The target is the thiamine biosynthesis protein ThiS from Bacillales.

Target sequence: MQVLINGVTMTIPIDTNTVVQLLEHLKLNKELAIVEVNQVILQPEERDNTPIKEQDKIEIVQFVGGG

Starting antibody Fv, numbered sequentially along each chain: VH: QVQLVQSGAEVKKPGSSVKVSCKASGGTSKHHYDSWVRQAPGQGLEYLGYIVPKFDITRYNQKFKGRVTITADKSTSTAYMELSSLRSEDTAVYYCARVDTNVTLGEEFDYWGQGTMVTVSS VL: DVVMTQSPLSLPVTLGQPASISCRSSQSVSDDDGFFELYWFQQRPGQSPRRLIYKISTLDSGVPDRFSGSGSGTDFTLKISRVEAEDVGVYYCMQEDMEPATFGQGTKLEIK

The predicted pose of the binder on its target:
């Protein structure tokens, strides 16, 4: 499955179905990440239930403290 | 290579404000955050806060909440830190630092400005 | 705030010998994925700080492999396998996992 992450096309495993699973695949600390999917900034509690599909545009910044 | 260049040293009176700039050159990442850290003479490092320019998100160390304002101008690649109601204990070197994470390659880069001495004296 | 406590605060080392700096956090900040955002910084005399290590054990680009980081829970260690003259300076640990980010007091490394 191909998605756009921070402007870079990336092939991710087909079983990477949610934003939390994407963060785990990228080895990012989900507690310290800001994630925007298709121009919608996600709250931390929305990430478990936010699906990822082919060609999604995803913007990620990892930083200190809950965002 | 990325370089962070800070504004020059300042001498301020108690009760005034100072605004320090931090201009980035040589890099193009939009997925960074900029932090501000200070160091009083002969002492350790103290964190002030950060900004995520892409999302216009700021966070402040609560010790400084109400006195610190951190902003960024994306068009000039410049971050700013303003400290108000200055006191003699605010005398320190103020650093900006940038963390730029390449999430697709798992790489992270750390850059620091040269520091800006702020002296608060009556 | 998470308090980061370094030991020792002063570290005289013979050139070419190993050095070890300890950092203990006042609380474990493990999240669901078990990562702790722990960094080590070096500040050479008269210079800005420079990050050596991020995420406990990952060396920044250009950092010599004589530096290593390890630890878990509340206990973390920076090691220098063979101290060189250029390693003189103050070393800080920092956590960035819980707001606000906090630094240790610093460990001054000197050649004796």
């Amino acid at each position: 499955m191909q998605v756009l992450i921070n402007g870079v096309t990336m092939t991710i495993p087909i079983d990477t179905n949610t934003v939390v699973q994407l963060l785990e695949h990228l080895k990012l600390n989900k507690e310290l990440a800001i994630v925007e999917v298709n121009q919608v900034i996600l709250q931390p509690e929305e990430r478990d239930n936010t699906p990822i599909k082919e060609q999604d545009k995803i913007e990620i910044v990892q930083f200190v403290g809950g965002g | 290579q990325v370089q962070l260049v800070q504004s020059g040293a300042e001498v301020k009176k108690p009760g005034s404000s100072v605004k320090v700039s931090c201009k980035a050159s040589g890099g193009t990442s939009k997925h960074h955050y900029d932090s501000w850290v200070r160091q009083a003479p002969g002492q350790g490092l103290e964190y002030l806060g950060y900004i995520v320019p892409k999302f216009d998100i700021t966070r402040y160390n609560q010790k400084f909440k109400g006195r610190v304002t951190i902003t960024a101008d994306k068009s000039t690649s410049t971050a700013y830190m303003e400290l108000s109601s200055l006191r003699s204990e605010d005398t320190a070197v103020y650093y900006c630092a940038r963390v730029d994470t390449n999430v697709t390659l798992g790489e992270e880069f750390d850059y620091w400005g040269q520091g800006t001495m702020v002296t608060v004296s009556s | 705030d998470v308090v980061m406590t370094q030991s020792p605060l002063s570290l005289p080392v013979t050139l070419g010998q190993p050095a070890s700096i300890s950092c203990r956090s006042s609380q474990s900040v493990s999240d669901d994925d078990g990562f702790f955002e722990l960094y080590w910084f070096q500040q050479r005399p008269g210079q800005s700080p420079r990050r050596l290590i991020y995420k406990i054990s990952t060396l920044d680009s250009g950092v010599p492999d004589r530096f290593s980081g390890s630890g878990s829970g509340t206990d973390f260690t920076l090691k220098i396998s063979r101290v060189e003259a250029e390693d003189v300076g103050v070393y800080y640990c920092m956590q960035e996992d819980m707001e606000p980010a906090t630094f240790g007091q610093g460990t001054k490394l000197e050649i004796k």

All structures and outcomes described here are computed predictions, and none has been checked by experiment.

## Step 1: Heavy 54 and the light loops

Heavy Lys54 to Arg, with light Asp31 to Thr, Asp33 to Asn and Glu96 to Gln, is predicted to be neutral. Heavy Arg54 keeps the salt bridge to target Glu59 and adds one to Glu36, while light Gln96 hydrogen-bonds to the backbone of target Gly65. The bond to target Asn29 passes from light position 31 to 33. These polar contacts bring no net gain, and the starting design stays.

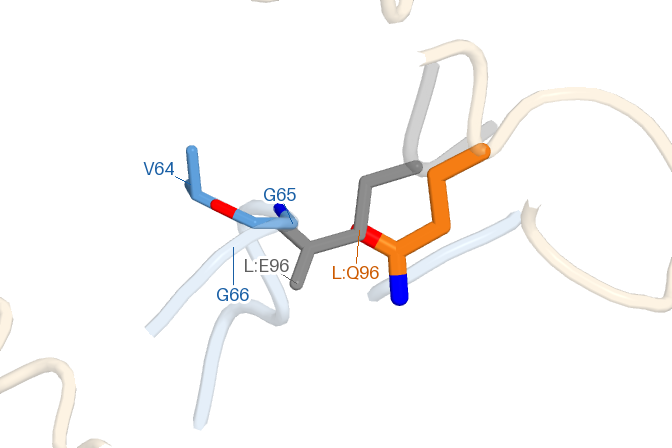
Light Glu96 to Gln beside target Val64, Gly65 and Gly66, with the old side chain gray, the new one orange and target residues blue. These views use one predicted model apiece and draw its polar contacts as dashes; a bond that most other predictions lack is treated as absent in the text.

## Step 2: Light 31

With light Asp31 to His, the design ranks about the same. Histidine preserves the hydrogen bond to target Asn29, adds one to Glu31 and packs against both. Such loop contacts may only repay the cost of displacing water, and the substitution is not kept.

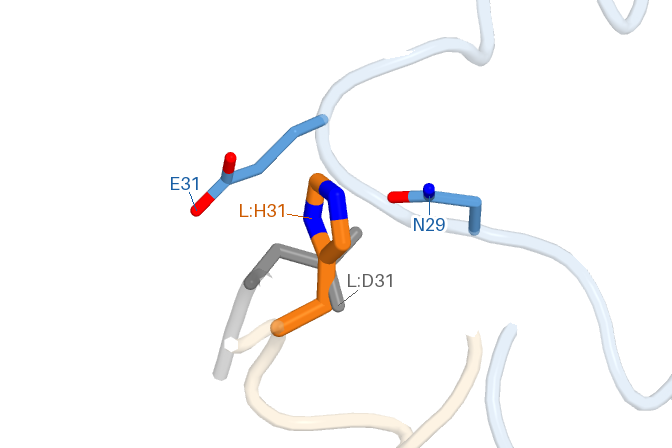
Light Asp31 to His with target Asn29 and Glu31.

## Step 3: Light 32

Light Asp32 to Ser leaves predicted affinity essentially unchanged. The aspartate has no stable partner on the target, whereas serine hydrogen-bonds to target Glu31. Another bond to this loop is again not enough to replace the starting design.

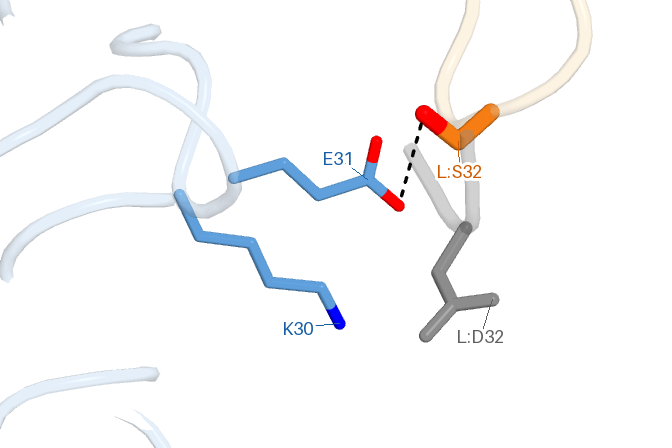
Light Asp32 to Ser near target Lys30 and Glu31.

## Step 4: CDR-L1 and CDR-L3

Light Asp31 to Glu, Asp33 to Ser, Asp97 to Ser and Ala101 to Tyr are together predicted to be neutral. Light position 31 loses its bond to target Asn29, and none of the new side chains engages firmly. The binder shifts, bringing heavy Val52 against target Phe63 and heavy Val103 against target Ile60, while heavy Tyr33 leaves target Gln62. Gains and losses may cancel, and the set is dropped.

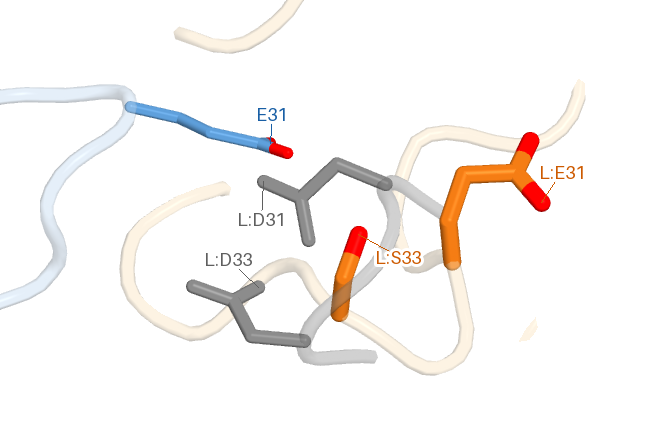
Light Asp33 to Ser and Asp31 to Glu near target Glu31, with the old binder laid onto the new pose.

## Step 5: Light 35

Changing light Phe35 to Tyr makes no appreciable difference to the ranking. Tyrosine rests against target Asn29, which phenylalanine only grazes, but closer contact here seems to be worth little. The starting design remains the best design so far.

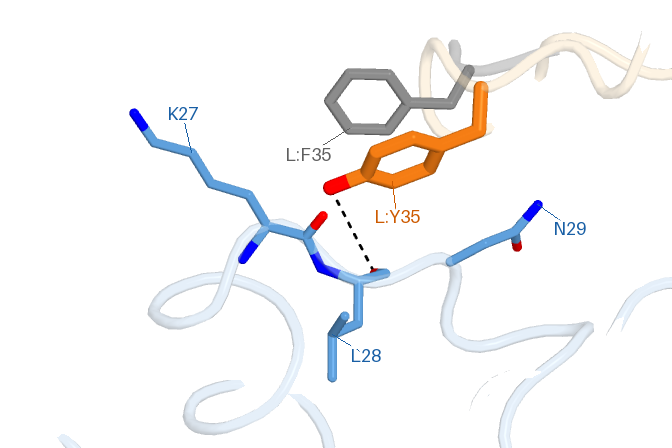
Light Phe35 to Tyr beside target Lys27, Leu28 and Asn29.

## Step 6: Heavy 108

Heavy Glu108 to Val ranks better and is carried forward. Glutamate makes no lasting target contact, while valine packs against target Val64. The binder resettles so that heavy Val99 also meets that residue, and heavy Val52 and Val103 reach target Phe63 and Ile60, respectively. Heavy Tyr33 loses target Gln62, and light Glu96 loses target Val64.

The same gains at target Phe63 and Ile60 appear without benefit in step 4, so the likelier cause is the replacement of a charge with nonpolar packing around target Val64.

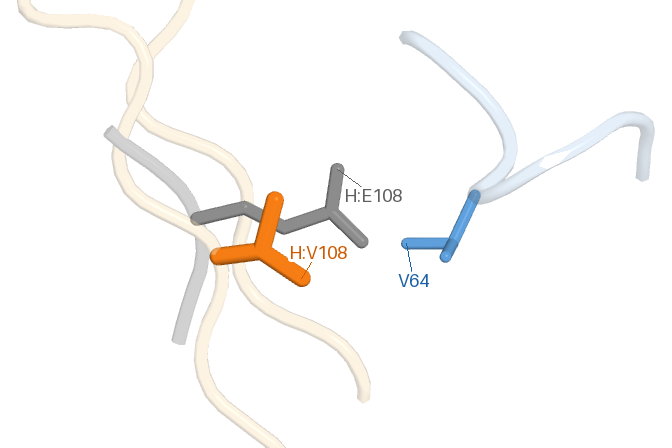
Heavy Glu108 to Val with target Val64.

## Step 7: Heavy 55

Predicted affinity falls with heavy Phe55 to Tyr. Phenylalanine lies across target Ile34, Glu36, Ile41, Glu59 and Val61. Tyrosine hydrogen-bonds to target Glu36 but gives up Glu59 and Val61. As the pose moves, heavy Ile57 leaves target Ile34, and heavy Val103 trades target Leu28 and Ile60 for Ile5 and Asn6. Accommodating the hydroxyl probably unseats the ring, and phenylalanine stays.

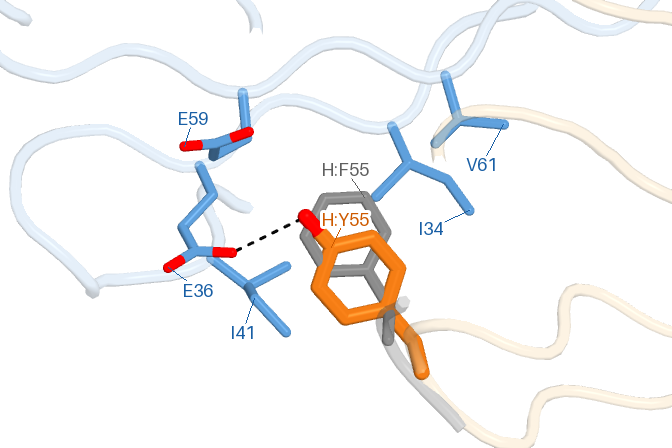
Heavy Phe55 to Tyr among target Ile34, Glu36, Ile41, Glu59 and Val61.

## Step 8: Heavy 54 and 104, light 34

Heavy Lys54 to Ile, heavy Thr104 to Ile and light Gly34 to Lys are jointly predicted to be beneficial, and all are kept. Heavy Ile104 packs against target Val8, where threonine touched Ile5 and Met10. Heavy Ile54 retains little of lysine's contact with target Glu59, and light position 34 stays off the target. A more hydrophobic side chain may suit the strand around target Val8, but no substitution can be credited alone.

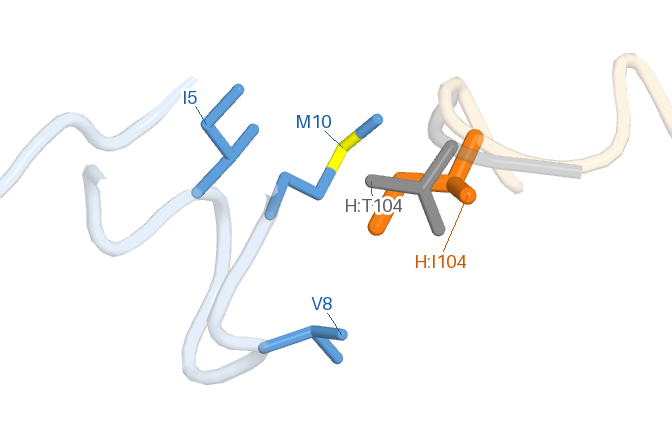
Heavy Thr104 to Ile with target Ile5, Val8 and Met10.

## Step 9: Heavy 32, light 37 and 100

Heavy His32 to Phe, with light Glu37 to Ile and Pro100 to Ser, ranks better and becomes the best design so far. Light position 37 holds on to target Leu32 and exchanges Gly65 and Gly66 for Val64. The other substituted positions have little or no target contact.

Elsewhere, light Met98 settles against target Leu32, Ile34 and Phe63, while light Tyr39 loses target Gly65 and heavy Val103 loses target Ile60. The benefit may be indirect, arising from the methionine's new hydrophobic packing.

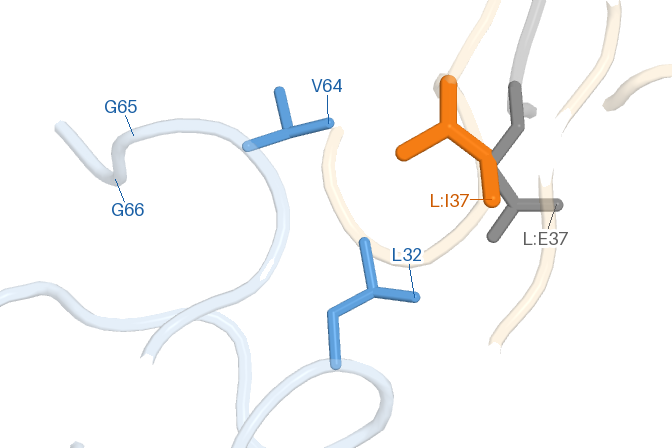
Light Glu37 to Ile with target Leu32, Val64, Gly65 and Gly66.

## Step 10: Heavy 102, light 32, 37 and 58

With heavy Asn102 to Asp and light Asp32 to Glu, Ile37 to Glu and Thr58 to Ile, predicted affinity rises, and the set is carried forward. The restored light Glu37 still packs against target Leu32, leaves Val64 and hydrogen-bonds to Asn29. The other new residues have no persistent target contact.

Heavy Tyr33 now bonds to the backbone of target Val64, Gly65 and Gly66, while heavy Thr101 loses its backbone bond to target Gln62. A better hold on the target's tail could explain the gain. Since opposite substitutions at light 37 each occur in a beneficial set, neither residue is shown to be superior.

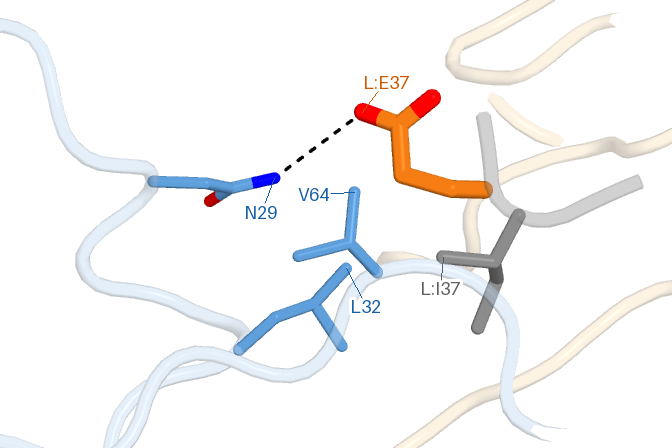
Light Ile37 to Glu with target Asn29, Leu32 and Val64.

## Step 11: Heavy 99, light 54 and 97

Heavy Val99 to Leu, combined with light Tyr54 to Glu and Asp97 to Ser, ranks far worse and is discarded. Heavy Leu99 keeps target Val64 but loses Gly66, and heavy Tyr33 loses its bonds to target Gly65 and Gly66. Light Glu54 gains a backbone bond to target Gly65 but puts a charge against Val64, while light position 97 remains peripheral. Either that charge or the larger leucine could disturb the tail.

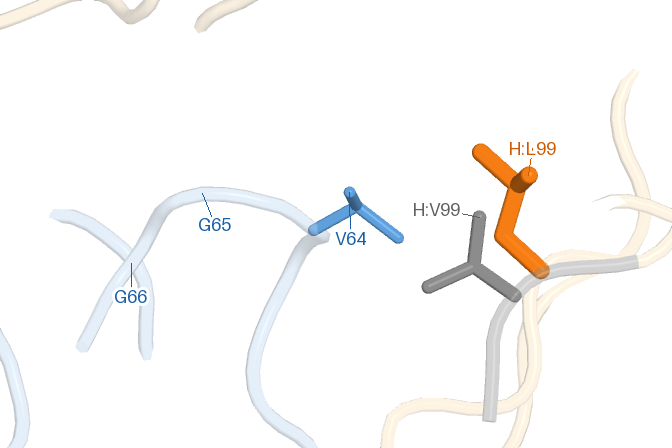
Heavy Val99 to Leu beside target Val64, Gly65 and Gly66.

## Step 12: Heavy 50, light 94 and 98

The combination of heavy Tyr50 to Ile, light Met94 to Ser and light Met98 to Arg is predicted to be deleterious and is not kept. Heavy Ile50 still meets target Phe63, but light Ser94 no longer reaches target Gly65 and Gly67. Light Arg98 abandons target Leu32, Ala33, Ile34 and Phe63 and merely brushes Glu31. Heavy Tyr33 and Ser35 also lose their bonds to target Gly66. Replacing the packed methionines with polar residues is a plausible cause.

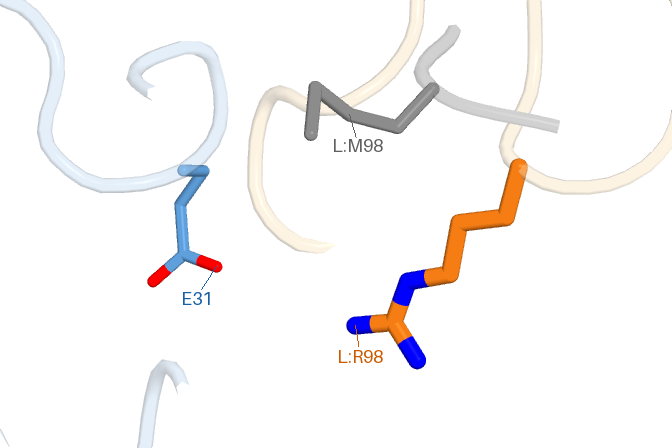
Light Met98 to Arg near target Glu31, with the old binder laid onto the new pose.

## Step 13: Heavy 33, 103 and 108

After heavy Tyr33 to Leu, Val103 to Ile and Val108 to Phe, predicted affinity falls sharply. Heavy Leu33 still touches target Phe63, but its side chain cannot hydrogen-bond to the tail. Heavy Ile103 moves from target Leu28 to Ile5, Asn6 and Met10, and heavy Phe108 adds target Leu28 and Gln62.

Meanwhile, heavy Val37 and Trp112 lose target Gly67, and heavy Val99 loses target Gly66. The new packing apparently cannot make up for a loosened tail, and the set is dropped.

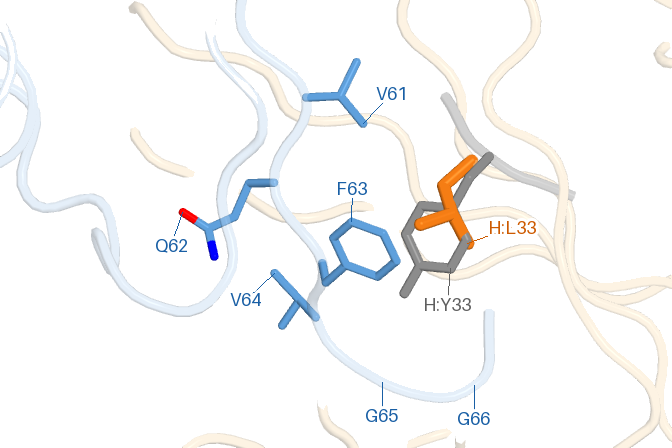
Heavy Tyr33 to Leu along target Val61 through Gly66.

## Step 14: Heavy 54, light 97 and 98

Heavy Ile54 to Lys, with light Asp97 to Asn and Met98 to Val, ranks worse than the best design so far. Lysine restores the salt bridge to target Glu59, and light position 97 remains marginal. The shorter light Val98 keeps target Leu32 and Phe63 but misses Ala33 and Ile34, and heavy Tyr33 loses its bonds to target Val64 and Gly66. As in step 12, methionine's nonpolar reach may matter, although neither step isolates it.

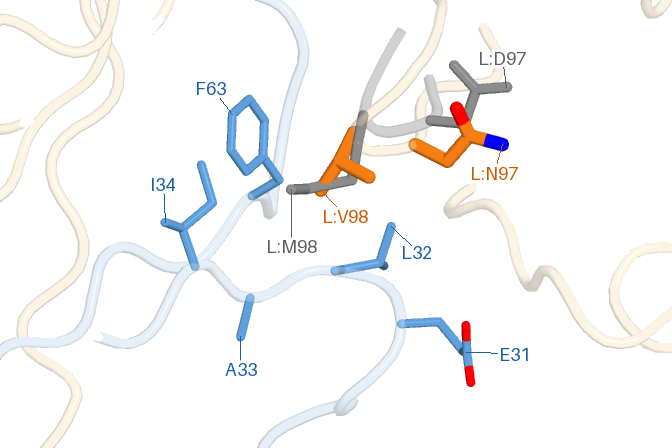
Light Met98 to Val and Asp97 to Asn with target Glu31 through Ile34 and Phe63.

## Step 15: Heavy 55

Heavy Phe55 to Arg is predicted to be strongly deleterious. Arginine forms a salt bridge with target Glu36 and still touches Ile41, but loses the ring's packing against Ile34, Glu59 and Val61. Together with step 7, this suggests that nonpolar coverage here matters more than pairing with the nearby acid. Phenylalanine is retained.

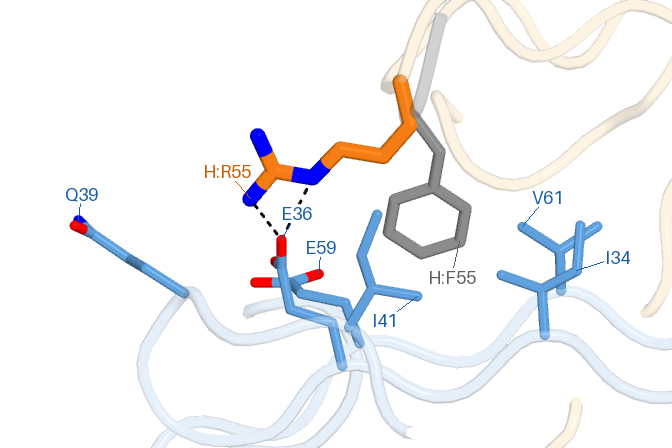
Heavy Phe55 to Arg among target Ile34, Glu36, Gln39, Ile41, Glu59 and Val61.

## Step 16: Heavy 35

Heavy Ser35 to Gly ranks far worse and is discarded. Serine hydrogen-bonds to the backbone of target Gly66. Glycine removes the hydroxyl and may loosen the binder locally, but the variant cannot be placed reliably on the target, so its contacts offer no explanation.

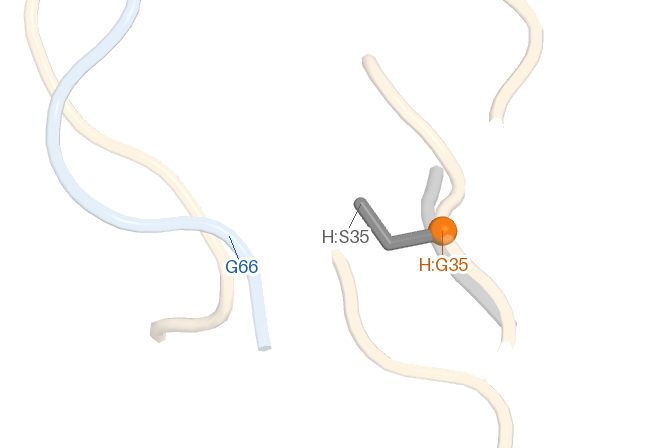
Heavy Ser35 to Gly near target Gly66, with the variant laid onto the earlier design's pose.

## The resulting design

The best design overall comes from step 10: VH: QVQLVQSGAEVKKPGSSVKVSCKASGGTSKHFYDSWVRQAPGQGLEYLGYIVPIFDITRYNQKFKGRVTITADKSTSTAYMELSSLRSEDTAVYYCARVDTDVILGEVFDYWGQGTMVTVSS VL: DVVMTQSPLSLPVTLGQPASISCRSSQSVSDEDKFFELYWFQQRPGQSPRRLIYKISILDSGVPDRFSGSGSGTDFTLKISRVEAEDVGVYYCMQEDMESATFGQGTKLEIK

It carries heavy His32 to Phe, Lys54 to Ile, Asn102 to Asp, Thr104 to Ile and Glu108 to Val, with light Asp32 to Glu, Gly34 to Lys, Thr58 to Ile and Pro100 to Ser. It ranks far better than the start, and its interface is predicted with moderate confidence.

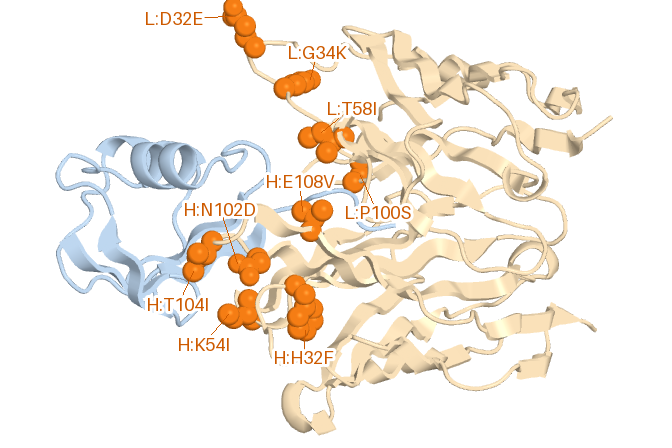
The final complex, with the target pale blue, the binder pale orange and side chains that differ from the start as orange spheres.

## What ThiS wants from a binder

The predictions favor holding the target's tail, Phe63 through Gly67, between the heavy and light chains. Its glycines offer only backbone, which is met by hydrogen bonds from heavy Tyr33 and Ser35 and light Tyr39, Arg51 and Glu96. Heavy Val37 and Trp112 and light Phe41, Met94 and Phe103 enclose target Gly67. Target Val64 appears to prefer nonpolar neighbors, and heavy Val108 is the only predicted gain traced to a single substitution.

Away from the tail, the models favor phenylalanine at heavy 55, over target Ile34, Ile41 and Val61. With less certainty, they favor a long nonpolar side chain at light 98 and a hydrophobic one at heavy 104.

They disfavor adding a hydroxyl or positive charge at heavy 55, removing the serine at heavy 35, and combinations that cost heavy Tyr33 its bonds to the tail. Extra polar contacts from light positions 31 to 35 to target Asn29 and Glu31 are predicted to be neutral, and a new salt bridge is not expected to repay the loss of broad hydrophobic packing.